Researcher: The target is the ferric uptake regulation protein of Spirochaeta thermophila: MNRTAEALRKKDAVAVLREHGIKVSHQRVLVLEYLLEHDTHPTVDTIYQDLLPHVPGLSKTTVYNTVRLFVEKGIAQELTIEGTEFRYDIADPSHAHFKCVRCGALYDLPLPQELSAALRVPPGFRLEESHLYLKGVCPSCTRTN

The starting design is a 72-residue minibinder: GLSPEERRRARFAELAKREFRKFLRENGFDESLADDDDQAAQVANAAEDEANIERLMREIFEELKRLLRRSQ

Co-folded model of the target and the binder:
């Protein structure tokens, strides 16, 4: 059971911003609420298109700067799955990401606590991030062969 | 050199920061919250004239005020 991401997704966005040293602003709250409410691994373009009707004058650059700030501060993570277009999610070290090679869908799979606890680096290295990336065929594509 | 439209947008962004800072000050909030280039650019992109800037910043301020009160 992933408790860190689940607990974060239940928190108020203003509180999350403050806890991570980010000055609160309207567009930052809306982008963060979007990520907290959606586990679809959106691109910047997807976030931008979905928020634009509610935020006059919103630019794709503003969304990009906001998600980069969230990654820098540890709220979000970049998923480098498909070349130059990044996907974003709330930071969650307790999940692996599975990409179906048939349909391209991304899934969050729970990472057993024993596996995450076993990740070690030699003395003198400082581990800042670890990502587990799985590729295979999803249940939907398995049914259709 | 900036184009005429780029100069107008830069002026609108500066006005947006000034108006937001005024709302923050008048309501006892941290004025440094007005130091947000992305918010200012967003308003500058949406505004048709200077009166429009005040209205948009007031709307954003009222939304932010509500969010801050809810978070407590």
């Amino acid at each position: 059971m992933n408790r860190t991401a689940e607990a974060l997704r239940k928190k108020d966005a203003v509180a999350v911003l403050r806890e991570h040293g980010i000055k609160v602003s309207h567009q930052r709250v809306l982008v963060l609420e979007y990520l907290l409410e959606h586990d679809t691994h959106p691109t910047v373009d997807t976030i931008y298109q979905d928020l634009l009707p509610h935020v006059p004058g919103l630019s794709k650059t503003t969304v990009y700067n906001t998600v980069r700030l969230f990654v820098e501060k540890g709220i979000a993570q970049e998923l480098t799955i498909e070349g130059t277009e990044f996907r974003y999610d709330i930071a969650d070290p307790s999940h692996a990401h599975f990409k179906c090679v048939r349909c391209g869908a991304l899934y969050d799979l729970p990472l057993p606590q024993e596996l995450s606890a076993a990740l070690r680096v030699p003395p003198g290295f400082r581990l800042e991030e670890s990502h587990l990336y799985l590729k295979g065929v999803c249940p939907s594509c398995t049914r259709t062969n | 050199g900036l184009s005429p439209e780029e100069r107008r947008r830069a002026r609108f962004a500066e006005l947006a920061k000034r108006e937001f800072r005024k709302f923050l000050r008048e309501n006892g909030f941290d004025e440094s919250l007005a130091d947000d280039d992305d918010q200012a650019a967003q308003v500058a992109n949406a505004a048709e004239d200077e009166a429009n800037i005040e209205r948009l910043m007031r709307e954003i301020f009222e939304e932010l005020k509500r969010l801050l009160r809810r978070s407590q």

Where do the two meet?

Modeller: The site centres on the target's Lys23 to Ser25 loop and the helix from His26 onward, flanked by Asp12 and Val14 and by a loop holding Pro56 and Gly57. The binder approaches with its second and third helices and the loop before the second. All structures and effects here are model predictions, untested by experiment.

Researcher: Is the binder swap Ile60Val favourable or unfavourable for binding?

Modeller: Neither; it is predicted to be neutral. Ile60, in the third helix, rests against the target's His26, and valine, a carbon shorter, only grazes it. The starting sequence remains the working design.

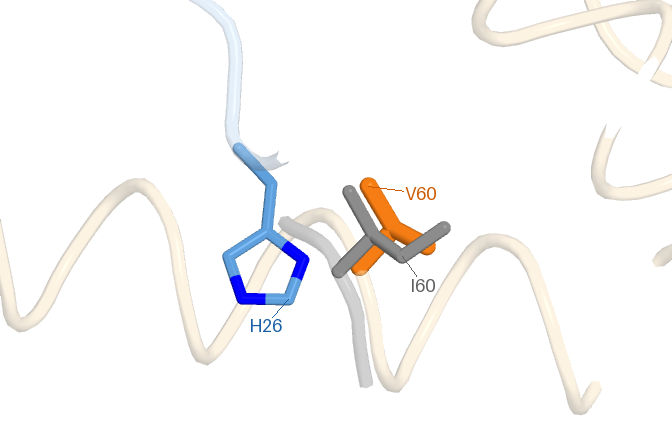
Ile60Val beside target His26, with the old side chain gray, the new one orange and target residues blue. Dashes in these pictures mark polar contacts in a single prediction; the text goes by what most predictions agree on, which may be fewer bonds.

Researcher: Do Leu33Glu, Gln39Met and Glu63Asp together enhance binding?

Modeller: Yes, predicted binding improves greatly, and this becomes the working design. Loop residue 33 trades packing on target Lys23 for a salt bridge with Arg18 and a backbone hydrogen bond with Val24. In the second helix, Met39 lies against target Ser25 and His26, which glutamine only brushed. In the third, Asp63 adds a hydrogen bond to His26. The binder's Asp35 also engages target Lys23, Val24 and Arg28, while some contacts elsewhere fade. No single swap can take the credit.

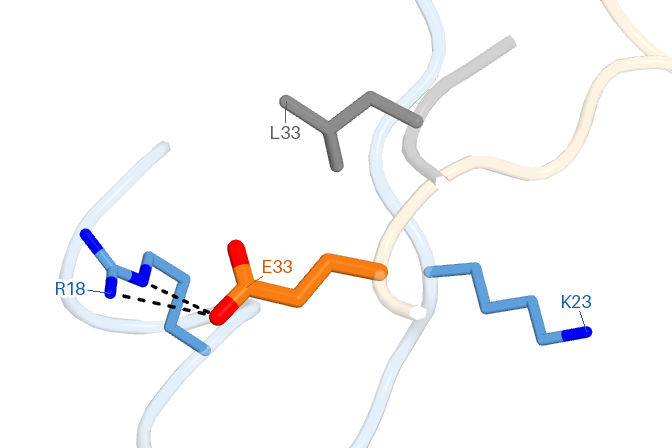
Leu33Glu with target Arg18 and Lys23, the old binder laid onto the new pose.

Researcher: Is a design with Ala46Ile, Leu67Ile and Arg70Glu predicted to bind more strongly?

Modeller: No, it appears to bind more weakly, so the working design stays. Ile46, in the second helix, reaches target Gly57 as well as Pro56, and Ile67, in the third, still meets Val29. Glu70, however, loses arginine's salt bridge to target Glu33. Placing an acid near an acid is a plausible cause, though the swaps aren't separated.

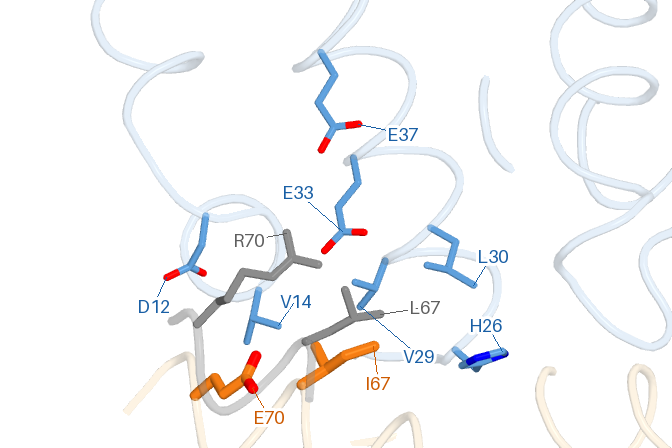
Leu67Ile and Arg70Glu near target Val29, Leu30 and Glu33.

Researcher: Should Ser32Asp with Gln42Asn be avoided?

Modeller: Yes, predicted binding drops sharply. Loop residue 32 hardly reaches target Lys23 in either form. Gln42, in the second helix, hydrogen bonds to target His26 and the backbone of Pro56, and leans on Gln27 and Gly57. Asparagine keeps only the Gly57 contact, and the binder's Asp38 and Met39 lose Ser25. The shorter amide probably cannot span the gap.

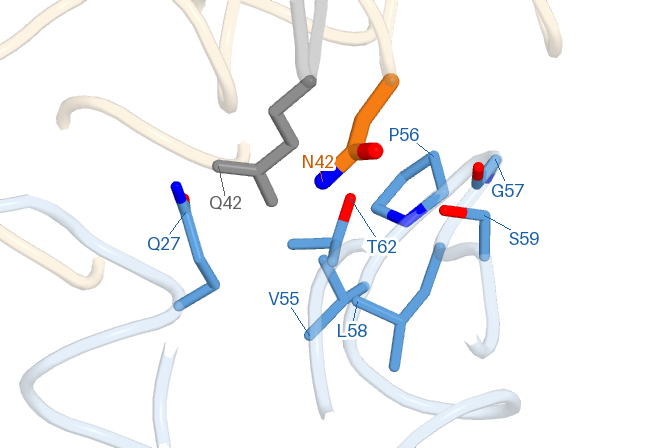
Gln42Asn among target Gln27, Pro56 and Gly57.

Researcher: Could Asp38Gln give the binder a tighter hold?

Modeller: No, a far looser hold is predicted, with no reliable placement on the target. Asp38, in the second helix, hydrogen bonds to target Ser25 and Gln27. A short, negative side chain likely suits this spot at the start of a target helix, whereas glutamine is longer and uncharged.

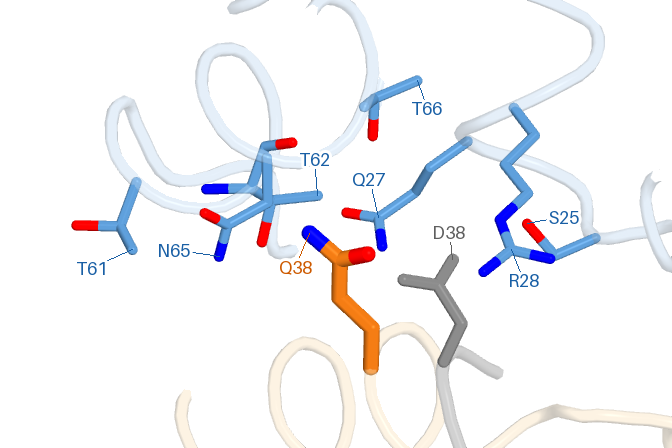
Asp38Gln near target Ser25, Gln27 and Arg28, the variant laid onto the earlier design's pose.

Researcher: Would you keep Ala46Tyr or drop it?

Modeller: Drop it; predicted binding suffers badly. Alanine sits against target Pro56, and tyrosine covers Gly57 too, so the contacts don't explain the loss. A large, rigid ring may fit poorly against this loop.

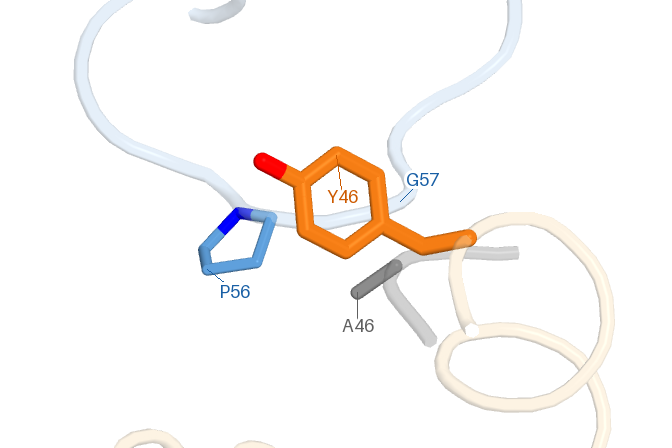
Ala46Tyr beside target Pro56 and Gly57.

Researcher: On the current working design, is Ile60Val favourable or unfavourable?

Modeller: Favourable in the predictions, and it joins the working design. Here isoleucine touches both target His26 and Pro56, while valine keeps only His26. Losing a contact doesn't explain a gain, but the smaller side chain may fit better now that Met39 and Asp63 also surround His26. The same swap can fare differently among different neighbours.

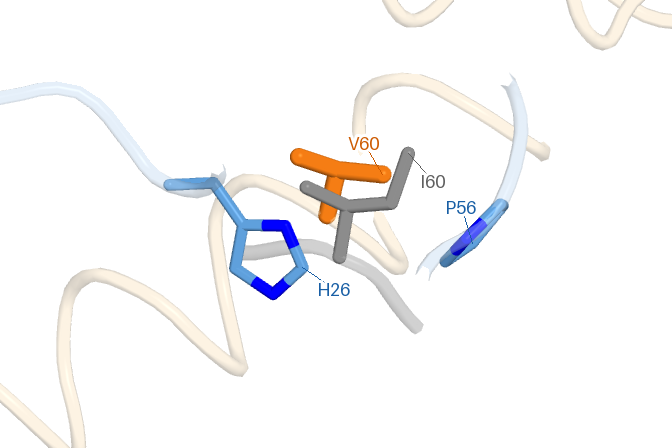
Ile60Val with target His26 and Pro56.

Researcher: Does Met57Gln enhance binding?

Modeller: No, it greatly reduces predicted binding, and the binder has no dependable position on the target. Met57, in the third helix, makes no lasting target contact, so the interface offers no explanation. Its hydrophobic side chain may support the binder's own fold.

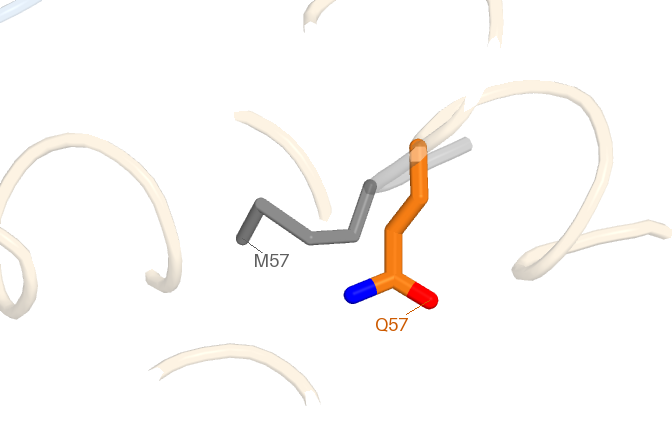
Met57Gln, with no target residue close enough to be drawn.

Researcher: Is a design with Asn27Glu and Ala34Phe predicted to bind more strongly?

Modeller: Yes, it appears to, and both swaps enter the working design. Residue 27, in the first helix, stays clear of the target either way. In the loop, Ala34 only skims target Lys23 and Val24, whereas phenylalanine settles onto Val24. The binder's Leu64 also gains contact with target His26. Covering a hydrophobic valine is a reasonable explanation, but Glu27 may contribute.

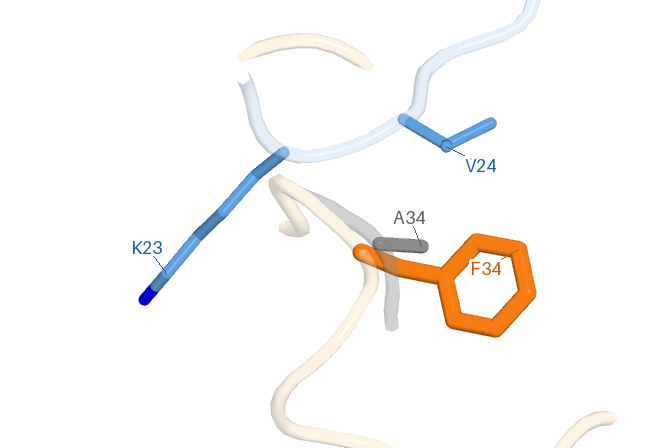
Ala34Phe beside target Lys23 and Val24.

Researcher: Should the combination of Gln42Asn, Leu67Val and Arg70Tyr be avoided?

Modeller: Yes, predicted binding falls steeply. Asn42 shifts to target Gly57 and Leu58, without glutamine's hydrogen bonds to His26 and Pro56. Val67 keeps target Val29 but not Leu30, and Tyr70 cannot replace the salt bridge to Glu33. The binder's Asp38 again loses Ser25. Any of these could matter.

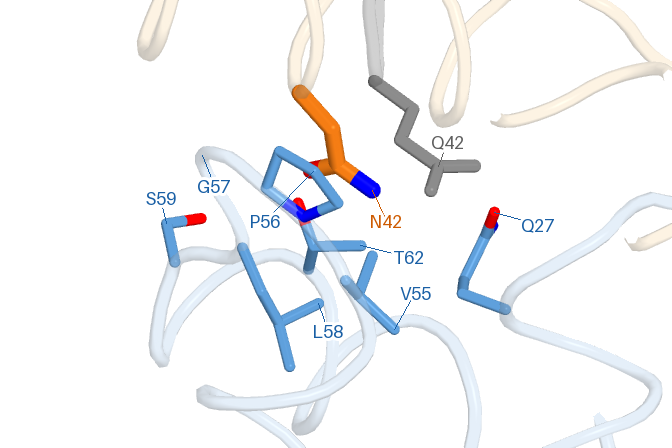
Gln42Asn with target Gln27, Pro56, Gly57 and Leu58.

Researcher: Could Gln42Phe alone tighten the hold?

Modeller: No, the modelled hold is much looser, and no trustworthy bound arrangement emerges. Glutamine's amide links target His26 to the Pro56 backbone, and a phenyl ring can make neither hydrogen bond. This swap isolates position 42 and suggests that it needs a polar tip at the right distance.

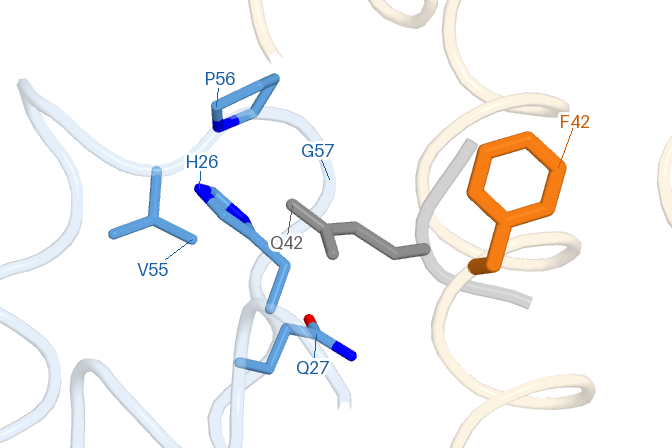
Gln42Phe near target His26, Gln27 and Pro56, the variant laid onto the earlier design's pose.

Researcher: Would you keep or drop Phe34Met with Leu67Ala and Leu68Tyr?

Modeller: Drop them; predicted binding suffers heavily. Met34 still meets target Val24, and Tyr68 still meets Val14. Alanine at 67, though, only grazes target Val14 and Val29, where leucine covered Val29 and Leu30, and the binder's Leu64 leaves His26. Uncovering that hydrophobic patch is a likely contributor.

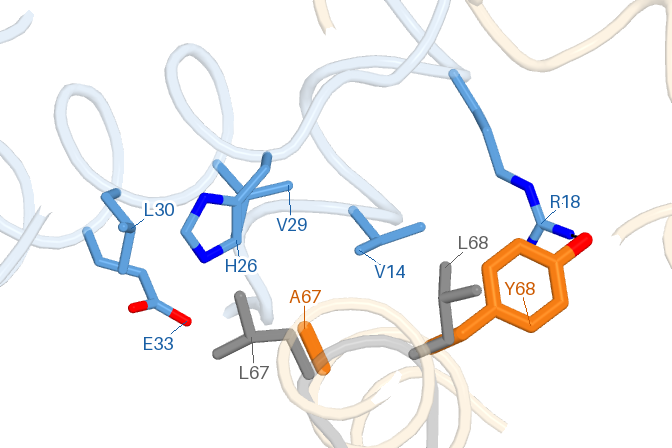
Leu67Ala and Leu68Tyr near target Val14, Val29 and Leu30.

Researcher: Are Leu15Glu and Gln42Pro together favourable or unfavourable?

Modeller: Strongly unfavourable, by prediction. Residue 15, in the first helix, has no stable target contact before or after. Pro42 touches target Pro56 but loses glutamine's hydrogen bonds, and the binder's Asp38 shifts to the backbone of target His26 and Gln27. Proline may also distort the second helix, and the new charge at 15 could disturb the fold.

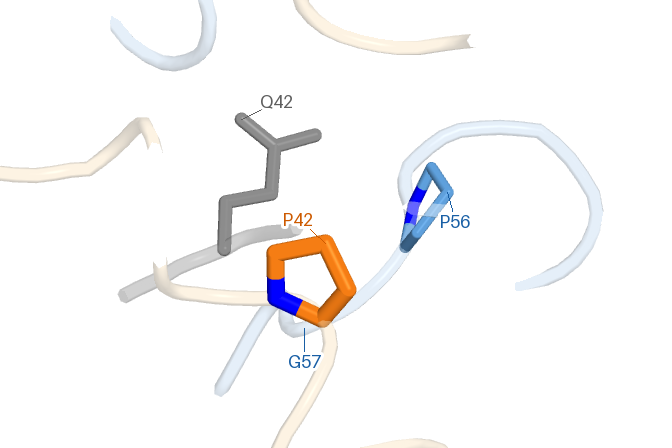
Gln42Pro with target Pro56 and Gly57, the old binder laid onto the new pose.

Researcher: Do Glu33Tyr and Leu64Ser enhance binding?

Modeller: No, they reduce predicted binding by a wide margin. Tyr33 keeps the backbone hydrogen bond to target Val24, but merely lies against Arg18 where glutamate paired with its charge. Ser64, in the third helix, scarcely reaches target His26, which leucine rested on. The lost charge pair, the lost packing or both could be responsible.

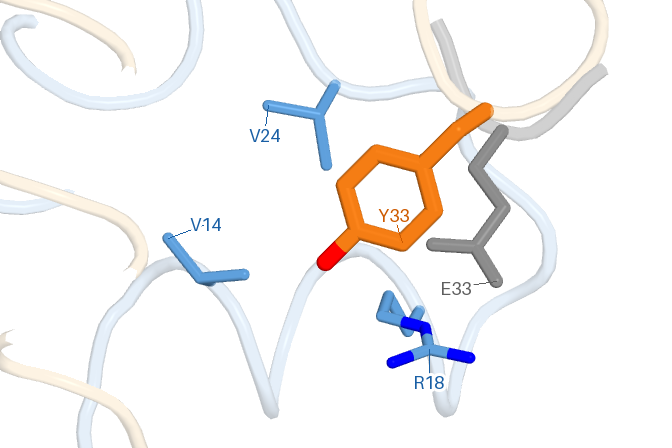
Glu33Tyr among target Val14, Arg18 and Val24.

Researcher: Is a design with Asp63Pro and Arg70Lys predicted to bind more strongly?

Modeller: No, it appears to bind far more weakly. Pro63 gives up the hydrogen bond and packing with target His26. Lys70 keeps the positive charge but not the salt bridge to target Glu33. The binder's Leu67 also leaves target Val29 and Leu30, which suggests that proline disturbs the third helix, so lysine can't be judged alone.

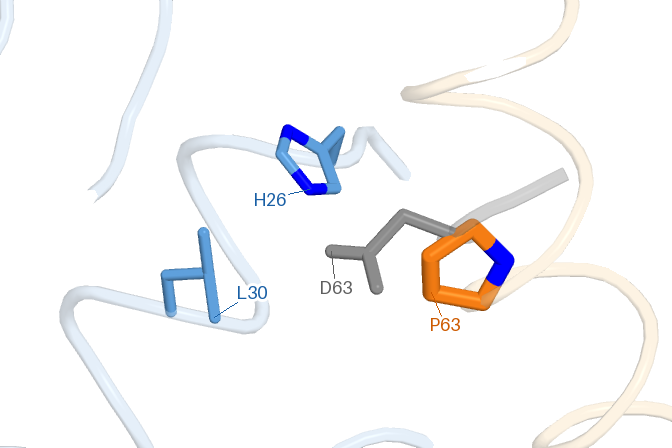
Asp63Pro near target His26 and Leu30.

Researcher: Should Val60Thr with Leu67Thr be avoided?

Modeller: Yes, expected binding drops a long way. Thr60 still touches target His26, while Thr67 keeps Val29 and loses Leu30. The binder's Gln42 lets go of His26, and although its Asp38 gains a salt bridge with target Arg28, that doesn't compensate. Both swaps put a hydroxyl where a hydrophobic side chain packed, which may be costly.

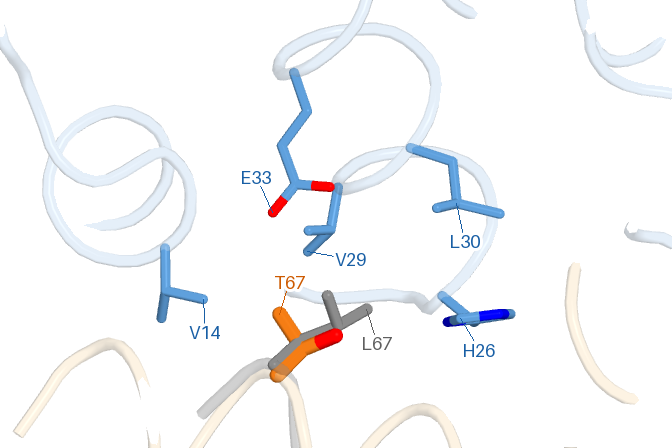
Leu67Thr near target Val14, Val29 and Leu30.

Researcher: Could Leu67Phe give a tighter hold?

Modeller: No, the predicted hold stays similar, and the working design keeps leucine. Phenylalanine covers target Val29 and Leu30 and extends to Glu33, while the binder's Ser71 loses its packing on Asp12. The patch seems to accept a larger hydrophobic group without rewarding it.

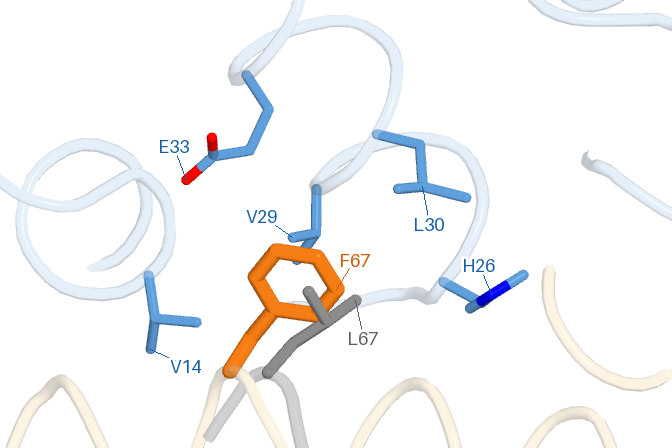
Leu67Phe with target Val29, Leu30 and Glu33.

Researcher: Would you keep or drop Met39His with Ala46Leu and Asp63Gln?

Modeller: Either way; predicted binding hardly shifts, so the working design stands. His39 stays on target Ser25 and exchanges packing on His26 for a hydrogen bond to its backbone. Leu46 touches target Pro56 and Gly57, so this position can take more than alanine, at least in this company. Gln63 preserves the hydrogen bond to His26 and reaches Pro56. The swaps may each be tolerated, or may offset one another.

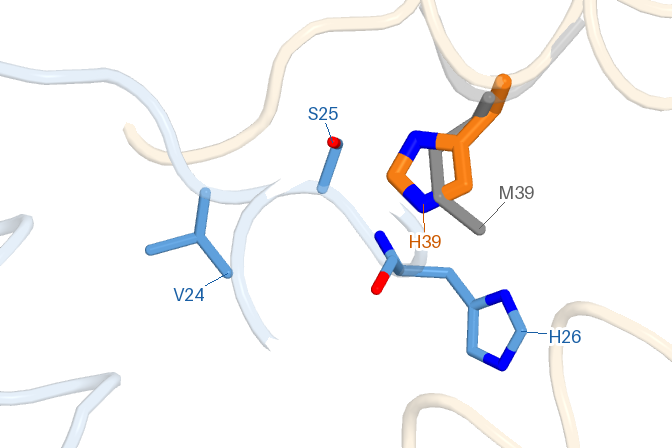
Met39His beside target Val24, Ser25 and His26.

Researcher: Which design comes out best overall?

Modeller: The one carrying Asn27Glu, Leu33Glu, Ala34Phe, Gln39Met, Ile60Val and Glu63Asp. It has a confidently modelled interface and is predicted to bind far better than the start.

Its sequence is: GLSPEERRRARFAELAKREFRKFLREEGFDESEFDDDDMAAQVANAAEDEANIERLMREVFEDLKRLLRRSQ

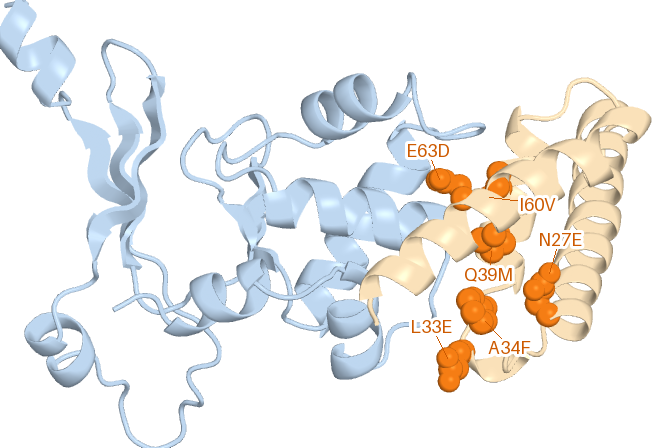
The whole final complex, with the target pale blue, the binder pale orange and the side chains that differ from the start as orange spheres.

Researcher: What does this target want from a binder?

Modeller: The predictions favour precise polar contacts around target Ser25, His26 and Gln27. The binder's Asp38 supplies a short acid for Ser25 and Gln27, and Gln42 an amide long enough to join His26 to the Pro56 backbone. Met39, Val60 and Leu64 enclose His26, with a hydrogen-bonding side chain, aspartate or glutamine, at 63.

Around that centre, they favour hydrophobic cover: Phe34 on target Val24, leucine or phenylalanine at 67 on Val29 and Leu30, and Leu68 on Val14. They also favour complementary charges, with binder Glu33 facing target Arg18, Asp35 facing Arg28, and Arg70 facing the target's Glu33, though no single swap isolates these pairs.

The clearest swaps to avoid are glutamine at 38, phenylalanine at 42, tyrosine at 46 and glutamine at 57, even though that last position lies off the interface. On evidence from combined swaps, the predictions also disfavour a shorter amide at 42, small or polar residues at 64 and 67, and proline in the contacting helices.